# Designing an antibody Fv against an acyl carrier protein

The target is an acyl carrier protein from Pseudomonadota, possibly a single domain of it.

Target sequence: MSDTPIRDTVLRALGEAVPDADVGHLDPDRRLRDQLDYFDSIDFLNFVEGLHKAFNLDIPERDYPQLATLAGCIDYLQTRLAAR

The site combines an acidic stretch (D37, D40, D43), hydrophobic side chains (Y38, I42, F44, Y64) and further charges, including R33, E61 and R62.

Starting heavy and light variable domains: VH: QVQLVQSGAEVKKPGASVKVSCKASGYTFLRGLLHWVRQAPGQGLEWMGWIRPRDGETNFAQIFQGRVTLTRDTSISTAYMDLNRLKSDDTAVYYCARNGESYEISIWWALDVWGAGTTVTVSS VL: DIQMTQSPSSLSASVGDRVTITCQASQDIVSWLNWYQQQPGKAPKLLIYDADKLVTGVPSRFSGSGSGTDFTFTISSLQPEDIGTYYCQQGGRTLTFGGGTKLEIK

Predicted starting complex, target first:
């Protein structure tokens, strides 16, 4: 599976969790929290819930540190989707 | 220095309301959540709810639904907890606390900075 | 809502003793469990987060372990300043504290 559908879905989930975020200019290797004016624990939980719904995939709390960057999100989801 | 400075002690009669303030300094007030936790004399810690200063979103423990209002004034970095219809068993120390702000996500669910507490006494 | 059962509710120990406190969640919380110390007359202080991570500046005699539903907090060698009440807490969209463990020095 190419990165583009996963990336687009991740960006959509992020924009829904943080409606005022500029998701079109994210550096994929920088932490999401560092690039967004506001990205708190509730925004993160809403983002993970969005990913869960979009990919029909449970994301356990131990995996949350892998979701700190856009590139990390894409890599994590690629791995999880390939394994199922 | 990250600090949460709370308003002074209050004495109230049953049926009244109380408003406790919590002024934040040393960090960006709009980041994260502020929680309210109370402790009755000789009792444990009881989580009441949180407010997100950025947009005013709140969440409450079920037993406080309808009695607690959480607000904030972002221009002075201050959160407020209003408790109405006070009863004698609302006598407690009321703390504000913030969640962890470090880049490490795992501390986000912990309360890493606490106010000194505000004693509220409800007596007839 | 998640219930947190903490035991014992109180204990008395001597300086130098190893102290163990347990906390049990009513459902699997993975590792989202934190430990606080509240000394007499003071606000609570975070010691351990995410089950086993020690806050910077907290003495190494404090430790935590566990995952799922069963968690343990340990003081390897009790010191006089460790008197107080210890609380576990689970996090997420809502928070729940354990009932506390009052620790006294013999």
């Amino acid at each position: 599976m190419s990165d583009t559908p996963i990336r687009d879905t991740v960006l959509r989930a992020l924009g829904e969790a943080v409606p005022d975020a500029d998701v079109g200019h994210l550096d994929p290797d920088r932490r999401l929290r560092d690039q967004l004016d506001y990205f708190d624990s509730i925004d993160f939980l809403n983002f993970v819930e969005g990913l869960h719904k979009a990919f029909n995939l449970d994301i356990p709390e131990r995996d949350y540190p892998q979701l700190a960057t856009l590139a990390g999100c894409i890599d994590y989801l690629q791995t999880r989707l390939a394994a199922r | 220095q990250v600090q949460l400075v709370q308003s002074g002690a209050e004495v109230k009669k049953p049926g009244a309301s109380v408003k406790v303030s919590c002024k934040a300094s040393g960090y960006t007030f709009l980041r994260g959540l502020l929680h309210w936790v109370r402790q009755a004399p000789g009792q444990g810690l009881e989580w009441m709810g949180w407010i997100r200063p950025r947009d005013g979103e709140t969440n409450f423990a079920q037993i406080f639904q309808g009695r607690v209002t959480l607000t904030r004034d972002t221009s002075i970095s201050t959160a407020y907890m209003d408790l109405n219809r006070l009863k004698s068993d609302d006598t407690a120390v009321y703390y504000c606390a913030r969640n962890g702000e470090s880049y490490e996500i795992s501390i986000w669910w912990a309360l890493d900075v606490w106010g000194a507490g505000t004693t509220v006494t409800v007596s007839s | 809502d998640i219930q947190m059962t903490q035991s014992p509710s109180s204990l008395s120990a001597s300086v130098g003793d190893r102290v163990t406190i347990t906390c049990q969640a009513s459902q699997d919380i993975v590792s989202w469990l934190n430990w606080y110390q509240q000394q007499p007359g003071k606000a609570p202080k975070l010691l351990i987060y995410d089950a086993d991570k020690l806050v910077t500046g907290v003495p190494s005699r404090f430790s935590g372990s566990g995952s799922g539903t069963d968690f343990t907090f340990t003081i390897s060698s009790l010191q006089p300043e460790d008197i107080g009440t210890y609380y576990c807490q689970q996090g997420g969209r809502t928070l729940t504290f354990g009932g506390g463990t009052k620790l006294e020095i013999k």

Binder residues are prefixed H: (heavy) or L: (light), target residues have no prefix, and numbering is sequential along each chain. Structures and effects on binding are a model's estimates, not measurements.

## The heavy-chain loops and CDR-L3

What happens with H:G32D and H:S106N together? The glycine only grazes D40, and the serine has no steady contact.

Result: The design outperforms the start in silico and becomes the running best. H:D32 forms a salt bridge with R33, and H:N106 rests against that arginine, which H:W108 no longer contacts. Pairing opposite charges plausibly helps, though the substitutions share the credit.

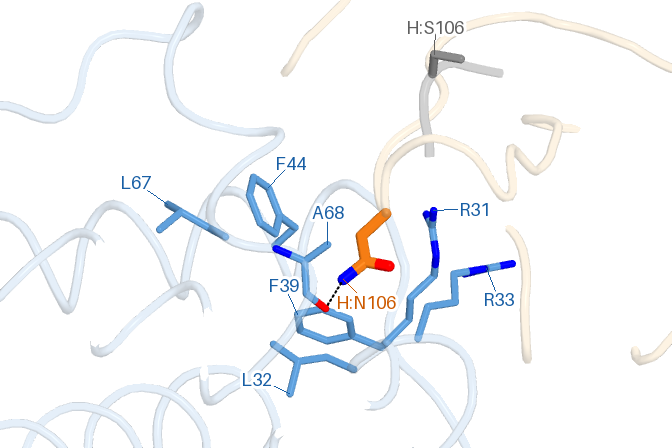
H:S106N near R33, F39 and F44, with the old side chain gray, the new one orange and target residues blue. Dashes in these pictures mark polar contacts in a single prediction; only those that persist from model to model count as bonds in the text.

What does L:R93G do? The arginine lies against L45, hydrogen-bonds to N46 and pairs with E49.

Result: In silico, it underperforms the running best. Glycine makes no steady contact, probably because it lacks the arginine's reach and charge.

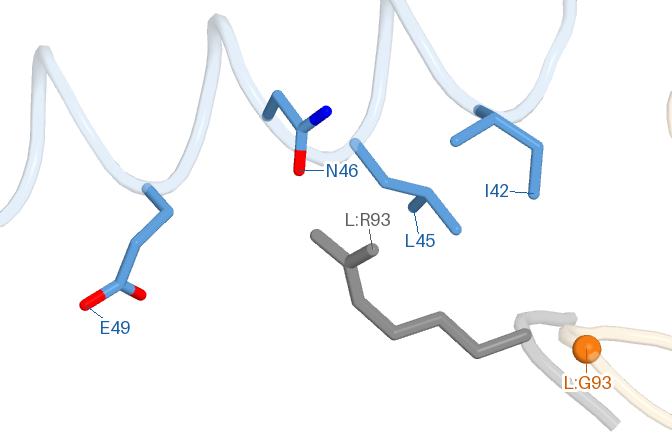
L:R93G near L45, N46 and E49.

How do H:R52K and H:I107V fare together? The arginine forms salt bridges with D40 and D43, and the isoleucine touches F44 and Y64.

Result: The pair outperforms the running best in silico and is carried forward. Lysine keeps the salt bridges and also leans on D40, while H:R54 trades D40 for D20. Valine has no steady contact in this model. The gain may reflect a better fit around the acidic stretch, but neither substitution is tested alone.

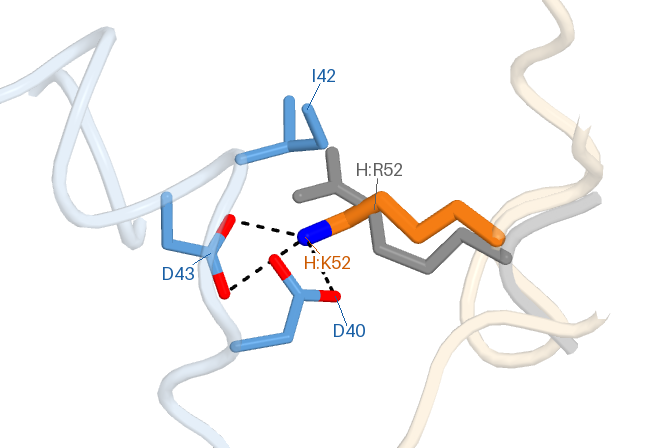
H:R52K near D40, I42 and D43.

What about H:S102A with H:Y103W? The serine has no steady partner, and the tyrosine brushes the target's R31.

Result: The design ties with the running best in silico and is set aside. H:W103 lies against R31 and makes a backbone hydrogen bond to it, while H:A102 skims R33. However, H:E101 loses its salt bridge with R33, so gains and losses may cancel.

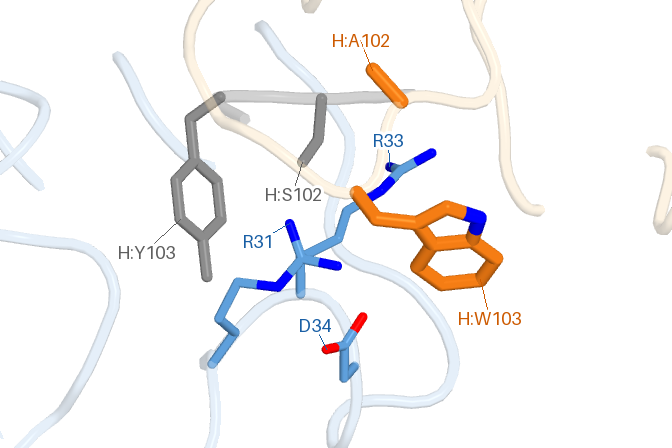
H:S102A and H:Y103W near R31, R33 and D34.

What follows from L:G92L, at a glycine with no steady target contact?

Result: This design outperforms the running best in silico and replaces it. Leucine settles against E61, and neighbouring L:R93 forms a salt bridge with that glutamate. H:W109 gains a hydrogen bond to S41 as H:N99 loses one. The added bulk may fill a gap and help position the light-chain loop.

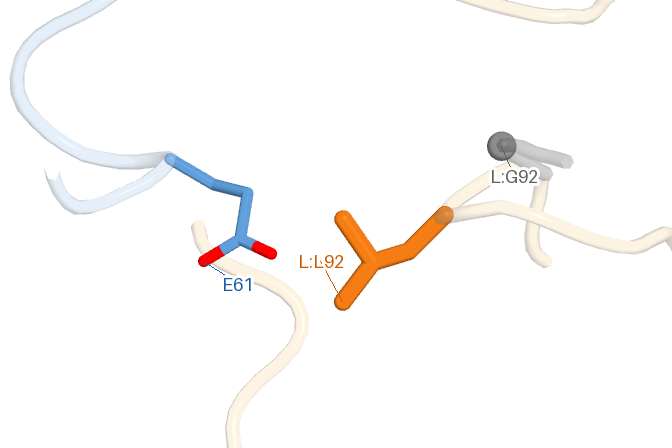
L:G92L beside E61.

## CDR-H1 and its neighbouring loops

Does H:D55N matter, where the aspartate has no lasting contact with the target?

Result: Predicted performance is about unchanged, and the aspartate stays. Asparagine also finds no partner, suggesting that this charge matters little.

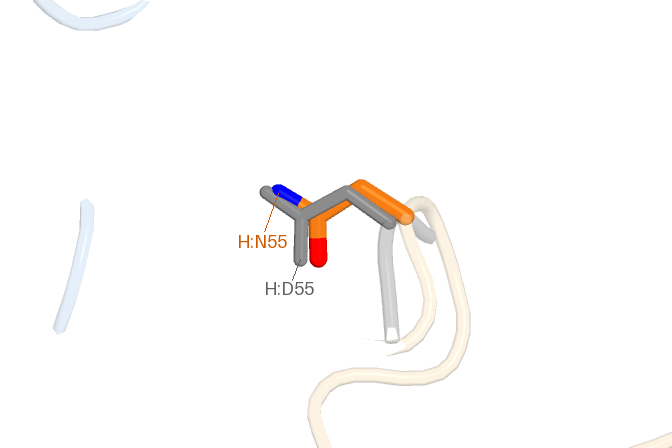
H:D55N, with no target residue close enough to draw.

What comes of H:L30T, where the leucine rests against Y38?

Result: The design underperforms the running best in silico. Threonine still touches Y38, but H:R31 loses contact with it and H:R54 loses its salt bridge with D20. The shorter, more polar side chain may support this arrangement less well.

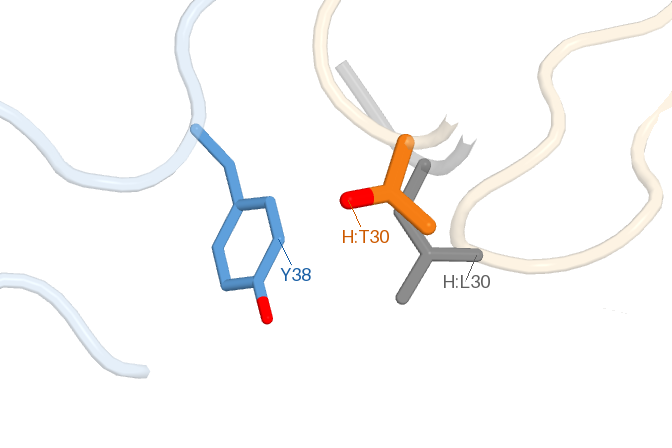
H:L30T beside Y38.

How do H:R31S and H:S102G compare with the running best? The arginine sits near the like-charged R33, hydrogen-bonds to the backbone of L36 and D37, and lies against D37 and Y38. The serine just reaches the target's R31.

Result: They underperform in silico by a wide margin. H:S31 only skims the target, H:G102 has no steady contact, and H:R54 again loses D20. The arginine's hydrogen bonds probably outweigh any repulsion from R33, although a more flexible CDR-H3 could also contribute.

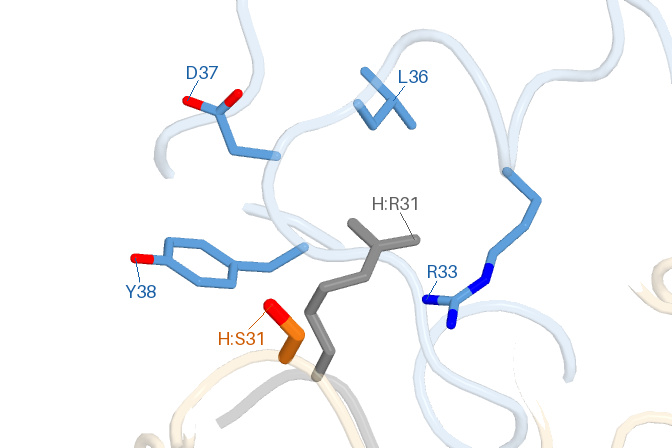
H:R31S near R33, L36, D37 and Y38.

What does H:N106I change? In the running best, the asparagine lies against S41.

Result: It is level with the running best in silico and is not kept. Isoleucine lightly touches R33, F39, S41 and F44, apparently too loosely for its hydrophobicity to pay off.

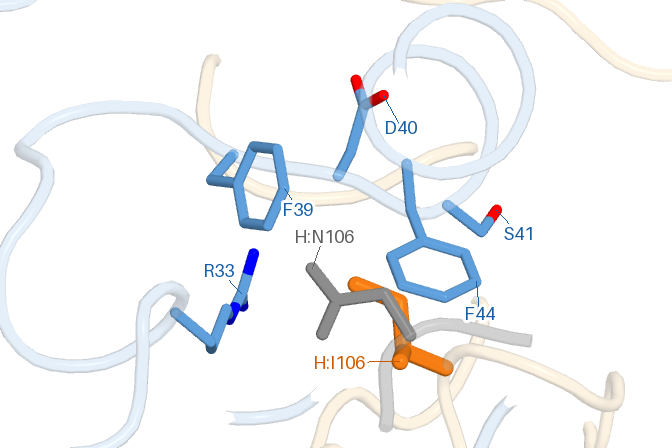
H:N106I near R33, F39, S41 and F44.

What if H:L30F is combined with H:K52N? The leucine contacts Y38, while the lysine touches I42 and pairs with D40 and D43.

Result: In silico, the pair greatly underperforms the running best. The model cannot place the binder with confidence, so new contacts are unknown. Losing the positive charge is a plausible cause, as is crowding by phenylalanine.

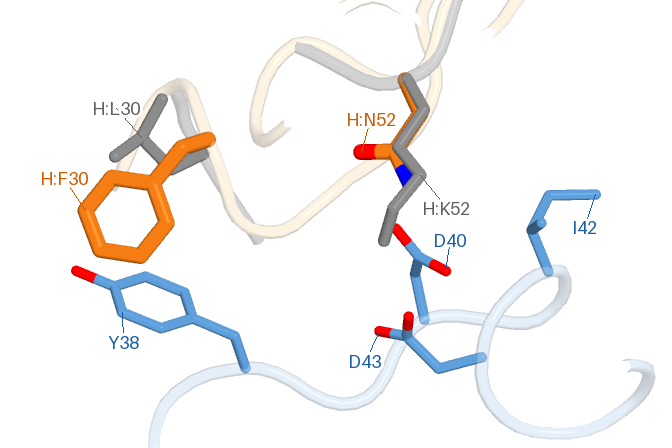
H:L30F and H:K52N laid onto the earlier pose, near Y38, D40, I42 and D43.

## Around R33 and R62

What is the effect of H:D32R, where the aspartate forms a salt bridge with R33?

Result: It underperforms the running best heavily in silico. The new arginine has no steady contact, and L:R93 loses its salt bridge with E61. Attraction to R33 has presumably become repulsion, which supports a role for the aspartate in the earlier gain.

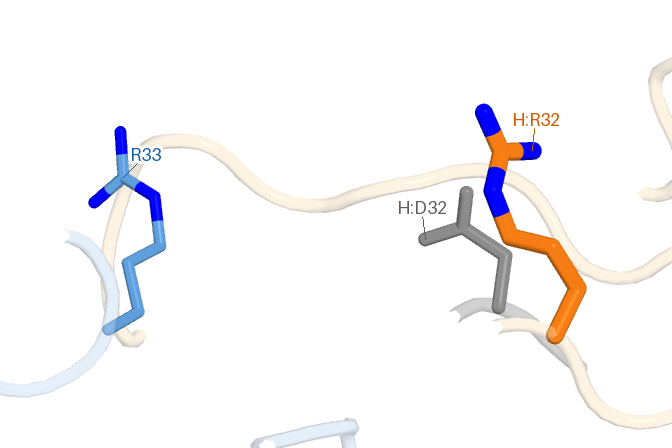
H:D32R beside R33.

And L:D28F, where the aspartate pairs with R62?

Result: The design sharply underperforms the running best in silico. Phenylalanine finds no steady partner, and L:R93 leaves E61 for L45. The lost salt bridge may have anchored this edge of the light chain.

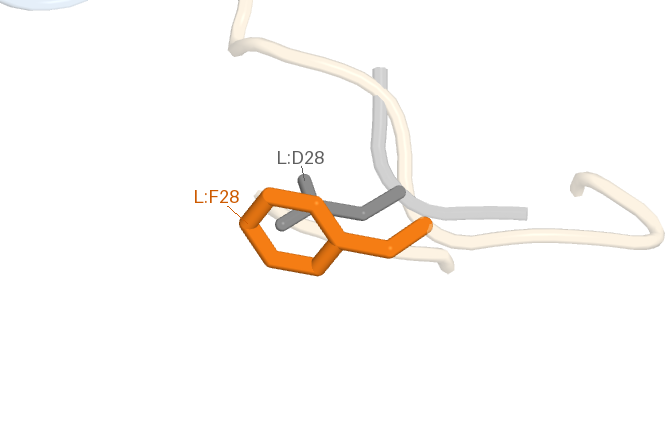
L:D28F, with no target residue close enough to draw.

## CDR-H3 and the surface around I42

What do H:E104Q and H:V107L do together? The glutamate grazes the target's R31, and the valine now rests against F44 and Y64.

Result: In silico, they underperform the running best. Glutamine has no steady contact, leucine keeps F44 but loses Y64, and H:W109 loses its hydrogen bond to S41. Either leucine's different shape or the missing charge could be responsible.

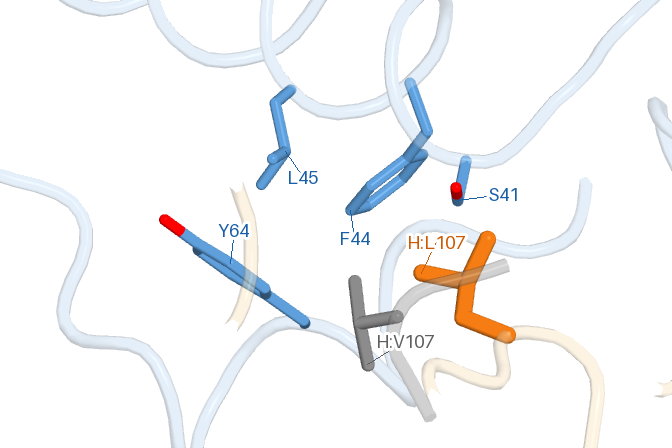
H:V107L near S41, F44, L45 and Y64.

How does H:E101N with H:E104N fare? H:E101 lies against R33 in a salt bridge, while H:E104 brushes the target's R31.

Result: The running best stands, as this design underperforms it in silico. H:N101 hydrogen-bonds to R33, and H:N104 remains at the fringe of R31. Neutral amides probably suit these arginines less well than acids do, though the individual effects are unresolved.

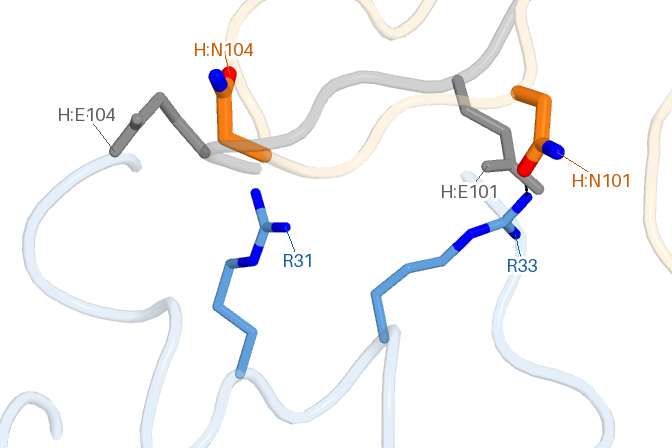
H:E101N and H:E104N near R31 and R33.

What happens with H:L33F, where the leucine sits against I42?

Result: It underperforms the running best in silico by a large margin. No reliable pose emerges, so contacts cannot explain the drop. The aromatic ring may be too bulky for this space.

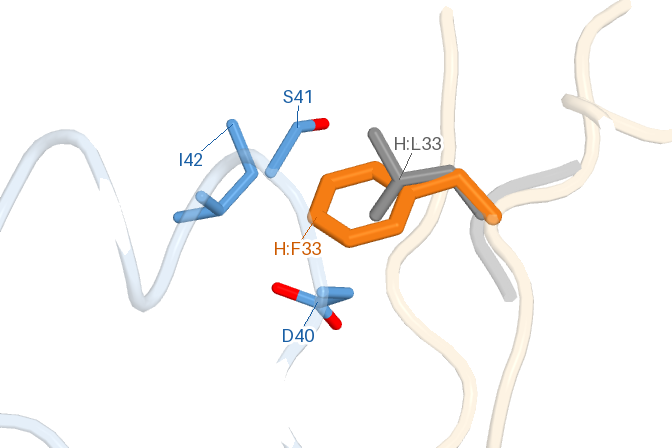
H:L33F laid onto the earlier pose, near D40, S41 and I42.

## What the target wants

The best design carries H:G32D, H:R52K, H:S106N, H:I107V and L:G92L. It far outperforms the start in silico, with a moderately confident predicted interface.

Final sequences: VH: QVQLVQSGAEVKKPGASVKVSCKASGYTFLRDLLHWVRQAPGQGLEWMGWIKPRDGETNFAQIFQGRVTLTRDTSISTAYMDLNRLKSDDTAVYYCARNGESYEINVWWALDVWGAGTTVTVSS VL: DIQMTQSPSSLSASVGDRVTITCQASQDIVSWLNWYQQQPGKAPKLLIYDADKLVTGVPSRFSGSGSGTDFTFTISSLQPEDIGTYYCQQGLRTLTFGGGTKLEIK

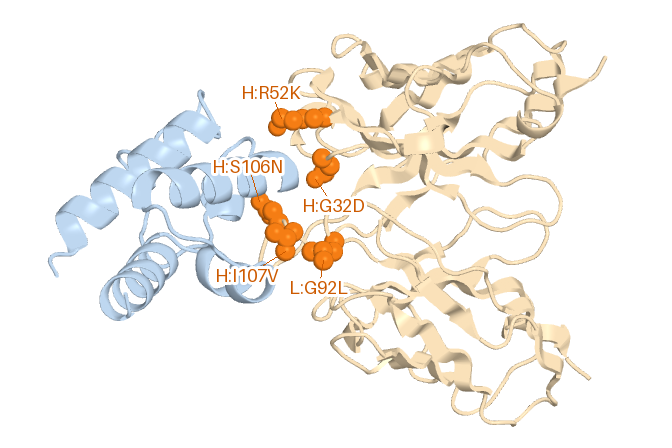
The final complex, with the target pale blue, the binder pale orange and side chains that differ from the start as orange spheres.

The predictions favor matched charges: H:D32 and H:E101 facing R33, L:D28 facing R62, H:K52 facing D40 and D43, and L:R93 beside E61. H:R31 appears worth keeping for its hydrogen bonds to the target backbone, despite the nearby R33.

Among these charges, they favor modest aliphatic side chains: H:L30 at Y38, H:L33 at I42, L:L92 at E61 and, less certainly, H:V107 at F44 and Y64. Heavy-chain positions 55 and 106 tolerate the alternatives tried.

The changes they disfavor are a positive charge at H:32, loss of the acid at L:28 or the arginine at L:93, a smaller polar residue at H:30, and an aromatic ring at H:33.